# Designing an antibody Fv against ThiS

A lone phenylalanine sits just before the two glycines that end the target, the thiamine biosynthesis protein ThiS from Methanobacterium. All structures and binding outcomes here are computed predictions, and none comes from an assay.

Target sequence: MEMKINIKGQETKDLKINSSSVKDVLQELDINSTEVVVKKDGIIIHEDHILNNEDEITVIKVVFGG

Starting Fv: VH: QVQLQESGPGLVKPSETLSLTCTVSGGSVSSDDYSWGWIRQPPGKGLEWIGSILSSGAIGYNPSLKSRVTISVDTSKNQFSLKMNSMTAADTAVYYCARGKLVEREDTDTLYEGNLDYWGQGTLVTVSS VL: QSALTQPPSVSGAPGQRVAISCTGSSANIGAGNSVHWYQQLPRTAPKLLIYGNNKRPSGVPDRFSGSQSGTSASLVITGLQPEDEADYFCQSADSSSNASVFGTGTKVTVL

A model of the two together, with the target as the first chain:
């Protein structure tokens, strides 16, 4: 399926994917899903959460130890 | 008041898998404000971070241990766990679970963990035939 | 570098000042990652002593202070007391591996 994802501070992304989970969206974008968290509407969402077309998300890097 | 308690076997045979559980009381393992970590200390030696997990599924591992370590969460029991494969005598240590307070910097879209404000009492794991 | 370097031991008389160094690199402390400090009394779990370079949790006396400069950090204990005899560990993040790293540890002896 095709969908659009809006990442804060970046251009809209057009994706071709089989599942729109946060994990699968991040993988399609070459983002290591284990070392980030994703926020939607100010709320941290789980990697299994299903994203909708044109959702806006923020990708937040996790720093271990600091 | 949050409390953490390690549980699991105190003796493991070489080449076998260590399995430890940390039970959290007075707080929730599902909280978005905290991370949950495992740290070990060989007798008479220093502290070594094993790994940390967040409720979102984000997880980090010590690179030297990553190939044999798995950390997981059981929200129904309010617990998180450590599995470490292929144990050797060098893995004999006190194993601690700990809570990290998350600090977000929205200006850089970065979340920091590792500010370990509560620790369990530790459990000694001896690797011996 | 997989560990932060600390002196193995420091000592002082009661009432004196001791300082514990924590030496890192451009990949950890020098990358702007905060330093945390832990006190470990004999046969007990570590306890958070300083976080975010220089902040004290509630209940930690103001005779404990932390600082960071360049690739290094320092823990200072003023008015040294017998109960301060313990092991002290620094901690930071290593940006090259995205991993938590602890210092090698320092035993403080009160003479």
């Amino acid at each position: 399926m095709e969908m659009k994802i809006n990442i804060k501070g970046q251009e809209t992304k057009d994706l071709k994917i089989n599942s729109s989970s946060v994990k699968d969206v991040l993988q399609e974008l070459d983002i290591n899903s284990t070392e980030v968290v994703v926020k939607k509407d100010g709320i941290i969402i789980h990697e299994d959460h299903i994203l909708n077309n044109e959702d806006e998300i923020t990708v937040i890097k996790v720093v271990f130890g600091g | 008041q949050v409390q953490l308690q390690e549980s699991g076997p105190g003796l493991v045979k070489p080449s076998e898998t260590l399995s430890l559980t940390c039970t959290v009381s007075g707080g929730s393992v599902s909280s978005d404000d905290y991370s949950w970590g495992w740290i070990r200390q060989p007798p008479g030696k220093g502290l070594e971070w094993i790994g940390s997990i967040l409720s979102s599924g984000a997880i980090g591992y010590n690179p030297s241990l990553k190939s044999r370590v798995t950390i997981s969460v059981d929200t129904s029991k309010n617990q998180f766990s450590l599995k470490m494969n292929s144990m050797t005598a060098a893995d004999t240590a006190v194993y601690y679970c700990a809570r990290g307070k998350l600090v977000e910097r929205e200006d850089t879209d970065t979340l920091y963990e590792g500010n370990l404000d509560y620790w369990g009492q530790g459990t000694l794991v001896t690797v011996s035939s | 570098q997989s560990a932060l370097t600390q002196p193995p031991s420091v000592s002082g008389a009661p009432g004196q000042r001791v300082a514990i160094s924590c030496t890192g690199s451009s990949a950890n402390i020098g990358a702007g990652n905060s330093v945390h400090w832990y006190q470990q009394l004999p046969r007990t779990a570590p306890k958070l002593l300083i976080y975010g370079n220089n902040k004290r949790p509630s209940g930690v006396p103001d005779r404990f202070s932390g600082s960071q400069s360049g690739t290094s950090a320092s823990l200072v204990i003023t008015g040294l007391q017998p109960e301060d005899e313990a092991d002290y560990f620094c901690q930071s993040a290593d940006s090259s591996s995205n991993a938590s790293v602890f210092g090698t540890g320092t035993k403080v002896t009160v003479l």

Numbering is sequential along each chain. Binder residues are marked VH or VL, and unmarked residues are the target's. Each candidate is built on, and compared with, the baseline: the best design so far.

## 1. VH Leu111Trp/Tyr112Gln

In CDR-H3, VH Leu111 rests on Val37 and pairs with the Lys61 and Val63 backbone, while VH Tyr112 contacts Val63 and Gly66. How do tryptophan and glutamine fare?

The candidate ranks lower. Both positions keep their contacts and tryptophan adds Ile44, so these contacts do not explain the result.

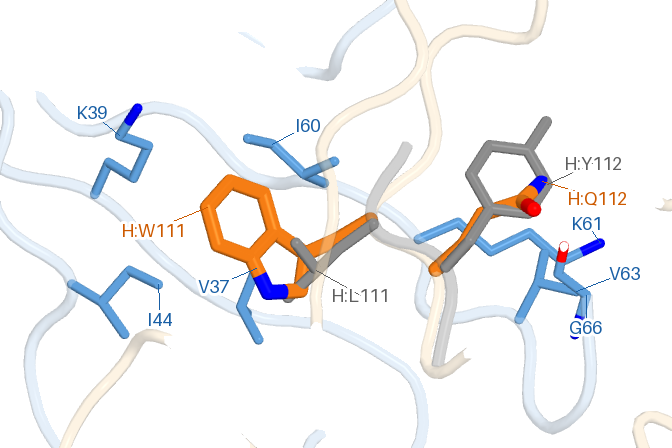
VH Leu111Trp/Tyr112Gln, with old side chains gray, new ones orange and target residues, including Val37, Ile44 and Val63, blue. These views use one predicted model apiece and draw its polar contacts as dashes; the text goes by what most predictions agree on, which may be fewer bonds.

## 2. VH Gly114Leu/VL Ala93Leu

VH Gly114 grazes Gly65, which VL Ala93 in CDR-L3 holds by packing and a backbone hydrogen bond. What if both become leucine?

Predicted affinity decreases. VL Leu93 adds Val63, but VH Tyr112 leaves Gly66 and VL Asn98 loses its bond to Val62. Extra bulk may crowd the target's tail.

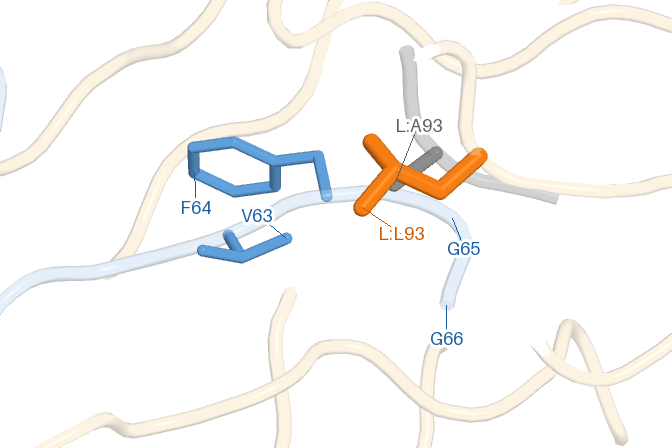
VL Ala93Leu beside Val63 and Gly65.

## 3. VH Leu54Val/VL Ser34Ala

VH Leu54 in CDR-H2 lies against Val62, and VL Ser34 in CDR-L1 brushes the terminal glycines. What does trimming both do?

This design is predicted to bind worse. VL Ala34 gains a backbone bond to Gly66, but VH Val54 only skims Val37, so lost hydrophobic packing may contribute.

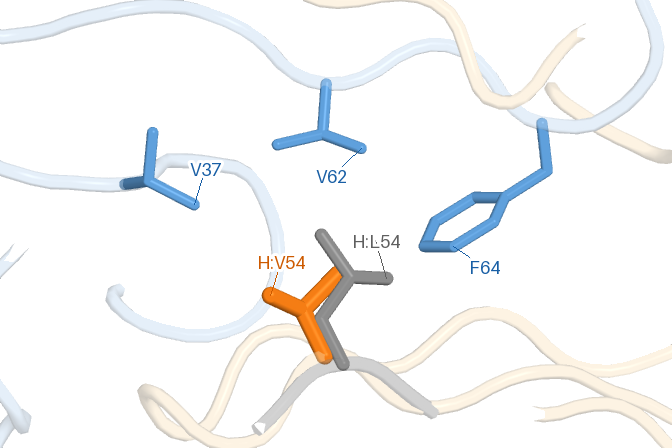
VH Leu54Val with Val37, Val62 and Phe64.

## 4. VH Leu111Ile/Glu113Arg

VH Leu111 covers Val37, while VH Glu113 lies on Phe64 and bonds to the backbone of Val63, Gly65 and Gly66. How do isoleucine and arginine compare?

They come out behind in the prediction. Isoleucine adds Ile60, but arginine retains backbone-to-backbone pairing only with Val63, and VL Ala93 loses its Gly65 bond. The tail may sit less well.

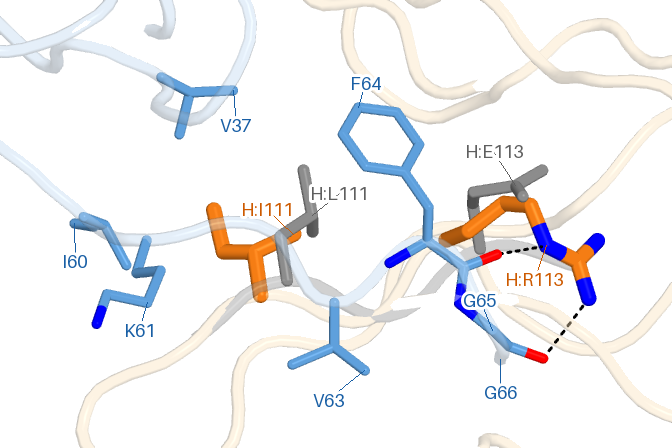
VH Leu111Ile/Glu113Arg with Val37, Ile60 and Phe64.

## 5. VL Ser92Pro/Ser100Tyr

In CDR-L3, VL Ser92 hardly reaches Gly65, and VL Ser100 pairs with the Phe64 backbone. What follows from proline and tyrosine?

Predicted affinity decreases sharply. Tyrosine meets Gly65 but loses the Phe64 bond. Either its bulk or proline's rigidity could distort the loop.

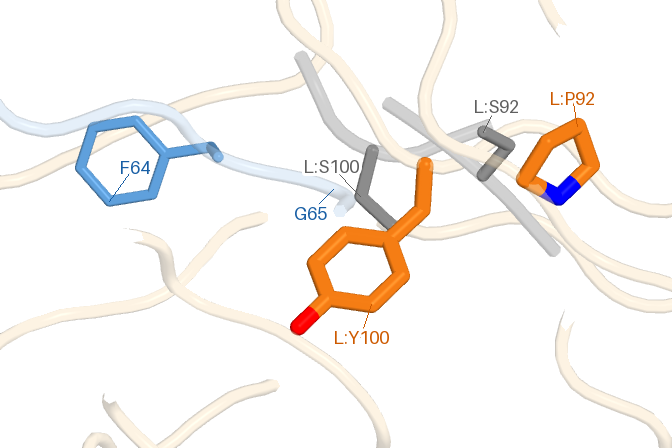
VL Ser92Pro/Ser100Tyr beside Phe64 and Gly65.

## 6. VH Gly60Asp/VL Ser34Gly

VH Gly60 in CDR-H2 lightly touches Phe64, as VL Ser34 does the terminal glycines. Where do these swaps rank?

They rank far lower. Aspartate presses against Phe64, and VL Gly34 has no lasting contact. Burying a charge beside an aromatic ring is a plausible cost.

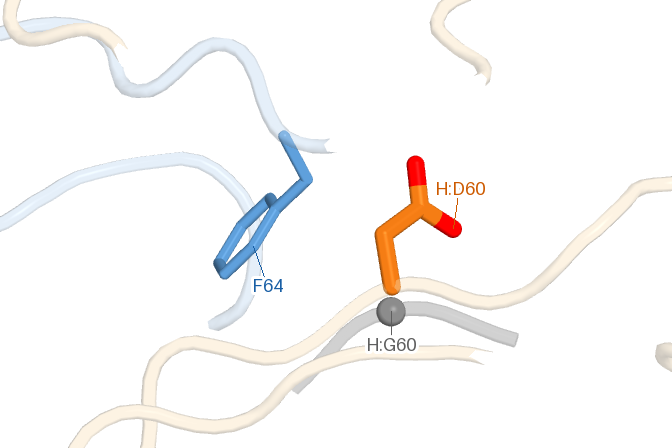
VH Gly60Asp next to Phe64.

## 7. VH Leu54Ile/Ala58Gly

VH Leu54 contacts Val62, and VH Ala58 skims Thr34, Val36, Val37 and Val62. What do isoleucine and glycine bring?

The pair is predicted to bind worse. Isoleucine keeps Val62 and glycine's contacts stay faint, while bonds to Val62 and Gly65 disappear elsewhere. Glycine may loosen CDR-H2, though the cause is unclear.

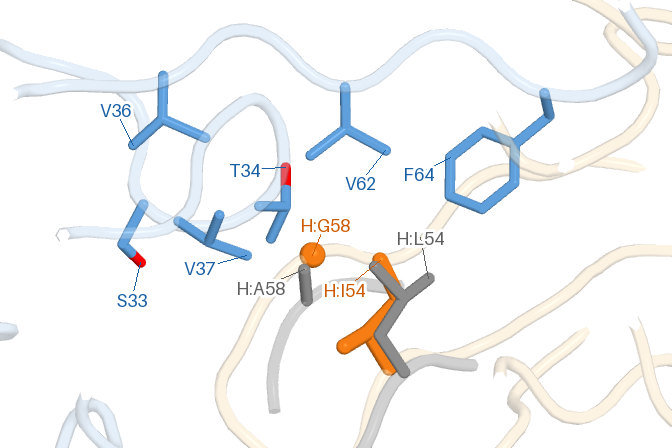
VH Leu54Ile/Ala58Gly with Thr34, Val36 and Val62.

## 8. VH Gly57Thr/VL Ser100Phe

VH Gly57 grazes His46 and Glu47, and VL Ser100 bonds to Phe64. What happens when both grow?

The candidate comes out behind in the prediction. Threonine settles on His46 and Glu47, and phenylalanine on Phe64 and Gly65. Backbone pairing is lost at VL position 100 and between VH Ser56 and Glu47, perhaps outweighing the new packing.

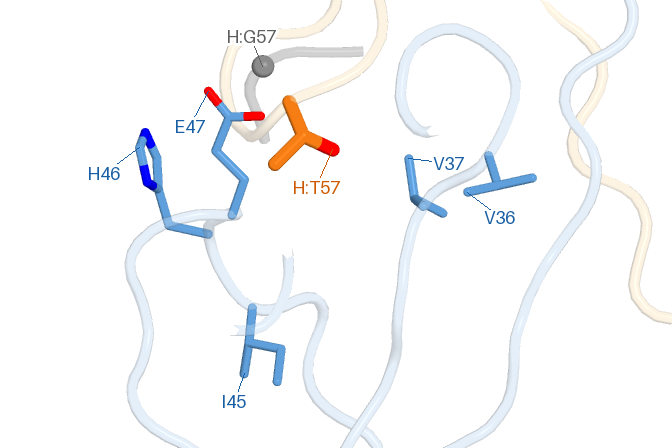
VH Gly57Thr beside His46 and Glu47.

## 9. VH Tyr112Asp/VL Ser100Thr

VH Tyr112 lies against Val63 and Gly66, and VL Ser100 pairs with Phe64. How do aspartate and threonine do?

Predicted affinity increases, and both swaps enter the baseline. Aspartate keeps tyrosine's contacts. Threonine preserves the Phe64 bond and adds packing and a hydrogen bond at Gly65, while VL His36 and VL Gln91 also engage the glycines. A small polar side chain seems to suit this exposed backbone, though neither swap is tested alone.

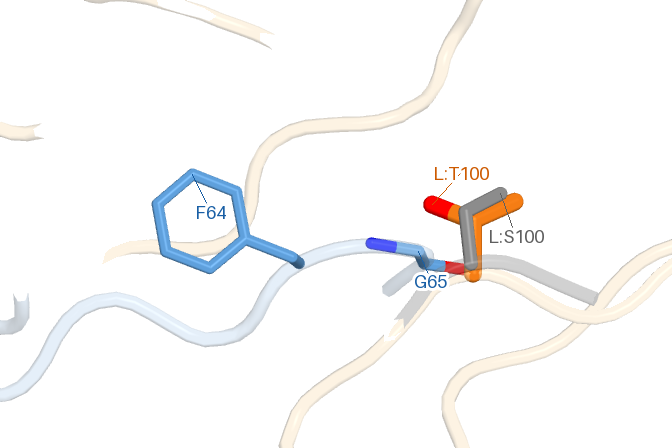
VL Ser100Thr with Phe64 and Gly65.

## 10. VH Ser55Lys/Ala58Thr

VH Ser55 scarcely meets His46, and VH Ala58 sits loosely near Thr34 and Val36. What do larger polar residues change?

This candidate ranks higher and becomes the baseline. Lysine lies along Ile44 and bonds to its backbone, while threonine contacts Thr34 and bonds to the Val36 backbone. Together they probably anchor CDR-H2, even though VH Ile59 releases Thr34.

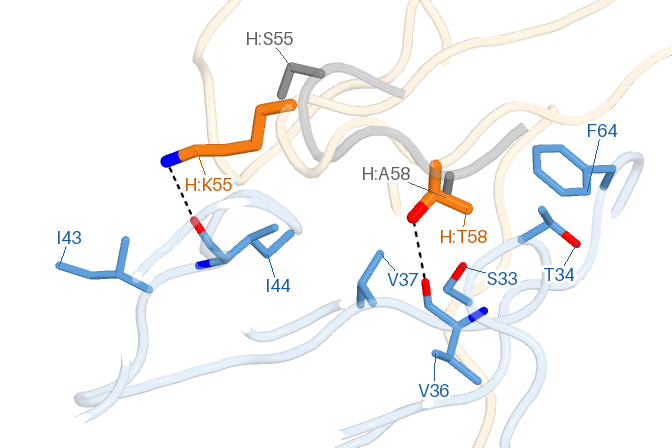
VH Ser55Lys/Ala58Thr with Thr34, Val36 and Ile44.

## 11. VH Thr110Ser/VL Asn98Lys

VH Thr110 touches Val63, and VL Asn98 bonds to the backbone of Val62 and Phe64. What about serine and lysine?

Predicted affinity decreases. Serine shifts to Lys61, and VL Lys98 forms a salt bridge with Glu35, apparently a poor trade for contacts with the tail.

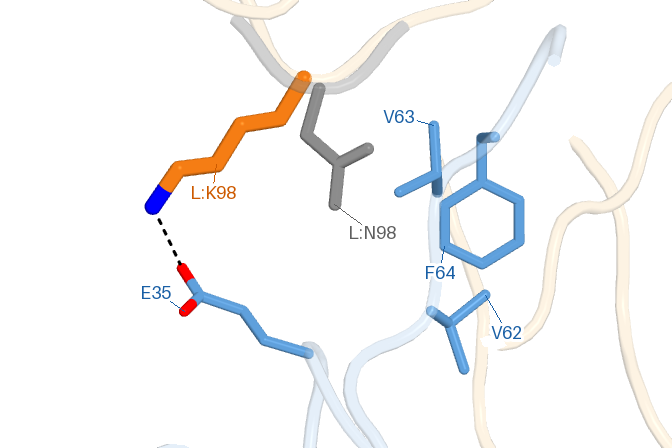
VL Asn98Lys with Glu35, Val62 and Phe64.

## 12. VH Lys55Ser/Glu113Gly

VH Lys55 holds Ile44, and VH Glu113 runs along Val63 to Gly66. What does shortening both do?

The design ranks far lower. Serine only brushes Ile44 and His46, and glycine hardly meets Val63. Two anchors seem to go at once.

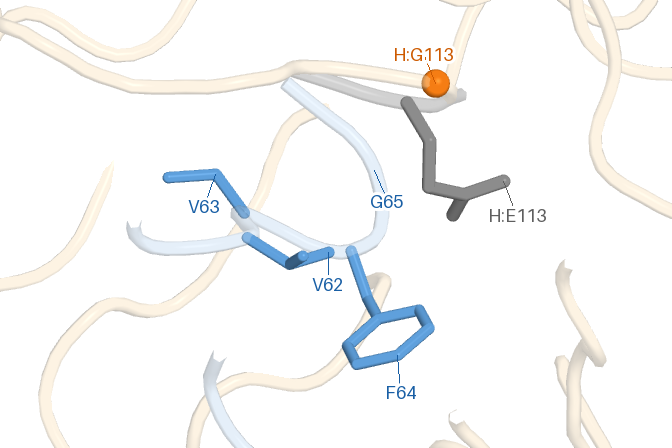
VH Glu113Gly beside Val63, Phe64 and Gly65.

## 13. VH Gly60Asn/Glu113Gly

VH Gly60 grazes Phe64, while VH Glu113 packs against it and pairs with the tail. How does asparagine fare alongside glycine?

They are predicted to bind much worse. Asparagine reaches Phe64 and the Thr34 backbone, but glycine keeps only the Val63 bond, and VH Trp49 leaves Phe64. Sharing this swap with the previous candidate suggests that VH Glu113 matters.

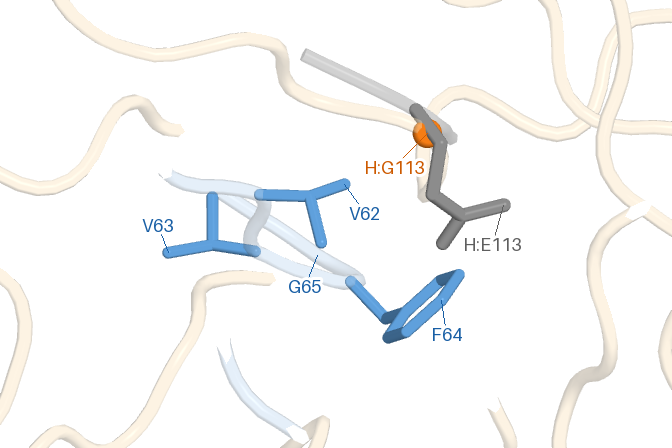
VH Glu113Gly with Val62 through Gly65.

## 14. VH Glu113Trp/VL Asn98Phe

VH Glu113 and VL Asn98 both hydrogen-bond to the backbone around Phe64. What if both turn aromatic?

Predicted affinity decreases steeply. Both rings contact Phe64, but tryptophan loses the Gly66 bond and phenylalanine cannot supply asparagine's side-chain bonds. Packing seems unable to replace them.

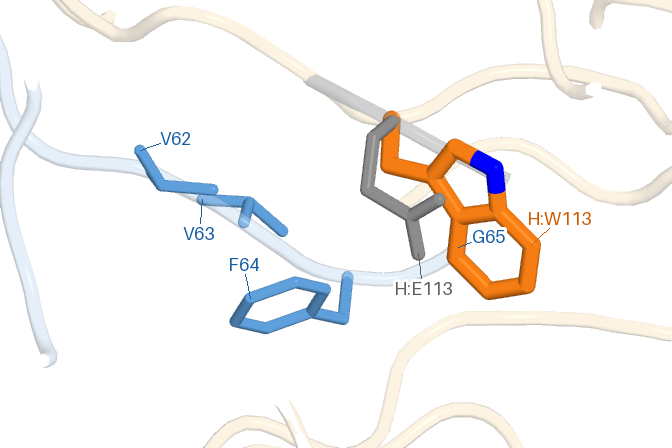
VH Glu113Trp near Val63, Phe64 and Gly65.

## 15. VH Asp32Val/VL Asn98Tyr

VH Asp32 in CDR-H1 contacts Ile43 and bonds to the Ile44 backbone, while VL Asn98 bonds to Val62 and Phe64. How do valine and tyrosine compare?

They rank lower. Tyrosine spreads over Glu35, Val62 and Phe64 but drops the Phe64 bond. Valine only grazes Ile44, which VH Lys55 also releases, probably weakening that edge of the site.

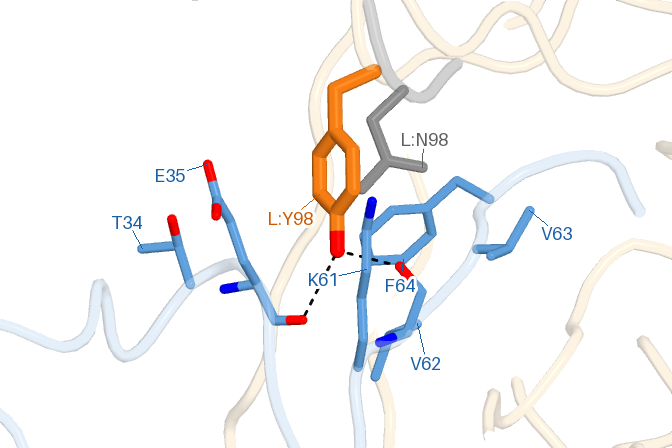
VL Asn98Tyr with Glu35, Val62 and Phe64.

## 16. VL Asn98Trp/Thr100Leu

Between them, VL Asn98 and VL Thr100 bond to Val62, Phe64 and Gly65. What do larger hydrophobic residues do?

The candidate comes out behind in the prediction. Tryptophan covers Glu35, Val62 and Phe64, and leucine touches Gly65. Of their hydrogen bonds, only that to Val62 survives, which may explain the decline.

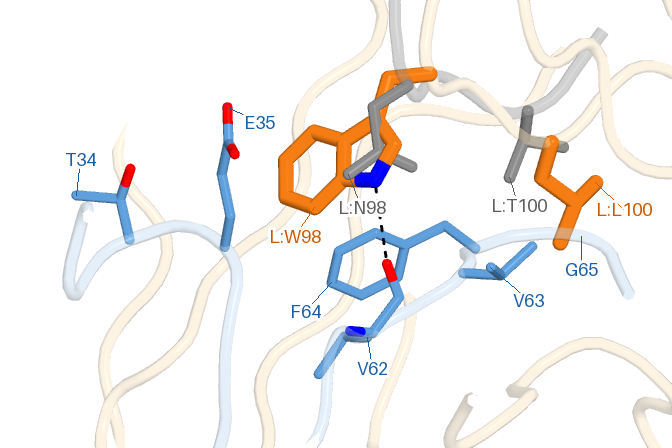
VL Asn98Trp/Thr100Leu with Glu35, Phe64 and Gly65.

## 17. VH Asp32Trp/Glu104Arg

VH Asp32 engages Ile43 and Ile44, and VH Glu104 in CDR-H3 forms a salt bridge with Lys39. Where do tryptophan and arginine land?

They rank far lower. Tryptophan rests on Ile44 and Ile45, and arginine on Ile60. The salt bridge and the hydrogen bonds to Ile44 vanish, and Lys39 may repel the arginine.

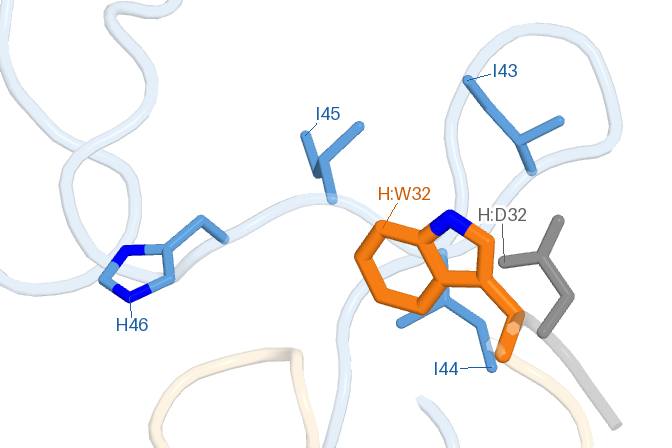
VH Asp32Trp beside Ile43, Ile44 and Ile45.

## 18. VH Thr58Glu/Thr110Asp

VH Thr58 touches Thr34 and bonds to Val36, while VH Thr110 rests on Val63. What if both become acidic?

The design is predicted to bind much worse. Glutamate bonds to the Glu35 backbone instead of Val36, aspartate adds Lys61, and VH Asp32 loses its hold. Repulsion near Glu35 is one possible cause.

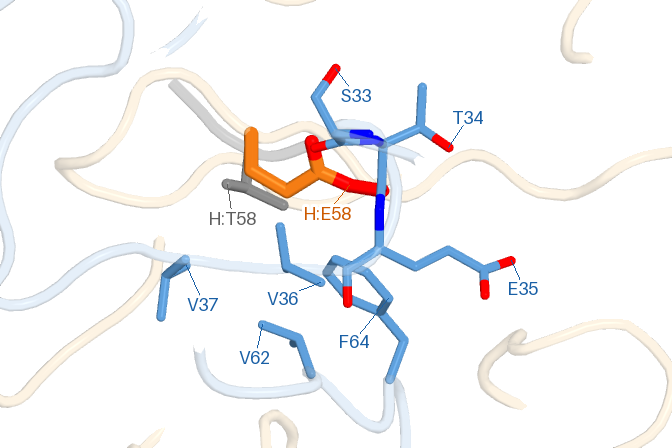
VH Thr58Glu with Thr34, Glu35 and Val36.

## The resulting design

Candidate 10 is the best overall, carrying VH Ser55Lys/Ala58Thr/Tyr112Asp and VL Ser100Thr. It ranks higher than the start, and its interface is predicted with confidence.

Final Fv: VH: QVQLQESGPGLVKPSETLSLTCTVSGGSVSSDDYSWGWIRQPPGKGLEWIGSILKSGTIGYNPSLKSRVTISVDTSKNQFSLKMNSMTAADTAVYYCARGKLVEREDTDTLDEGNLDYWGQGTLVTVSS VL: QSALTQPPSVSGAPGQRVAISCTGSSANIGAGNSVHWYQQLPRTAPKLLIYGNNKRPSGVPDRFSGSQSGTSASLVITGLQPEDEADYFCQSADSSSNATVFGTGTKVTVL

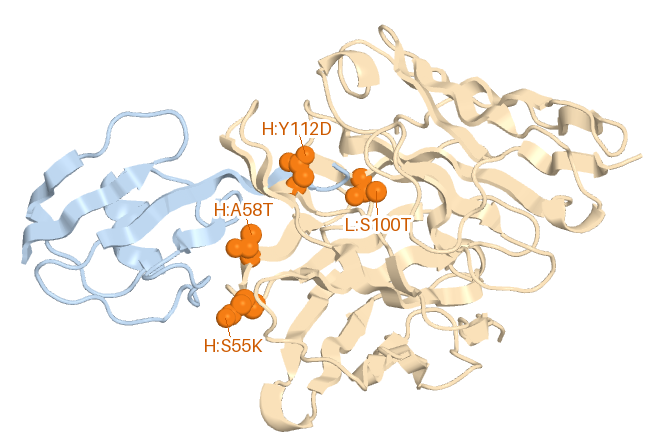
The whole complex, with the target pale blue, the binder pale orange and changed side chains as orange spheres.

## What ThiS wants from a binder

The predictions favor hydrogen bonds along the target's backbone from Lys61 to Gly66, with Phe64 enclosed by VH Trp49, VH Ser52, VH Leu54 and VH Glu113. VH Leu111 and VH Glu113 pair with that backbone, supported by small VL Ala93 and compact, polar VL Asn98 and VL Thr100. VH position 112 need not be aromatic.

Away from the tail, they favor side chains that both pack and bond: VH Asp32 and VH Lys55 around Ile44, and VH Thr58 at Thr34 and Val36. Acidic VH Glu104 complements Lys39.

Because swaps come in pairs, individual effects remain inferences. Still, the predictions argue against bulk at VL 93, 98 and 100, replacing VH Gly60 or VH Glu113, acid at VH 58, positive charge at VH 104, and added packing that costs hydrogen bonds to the tail.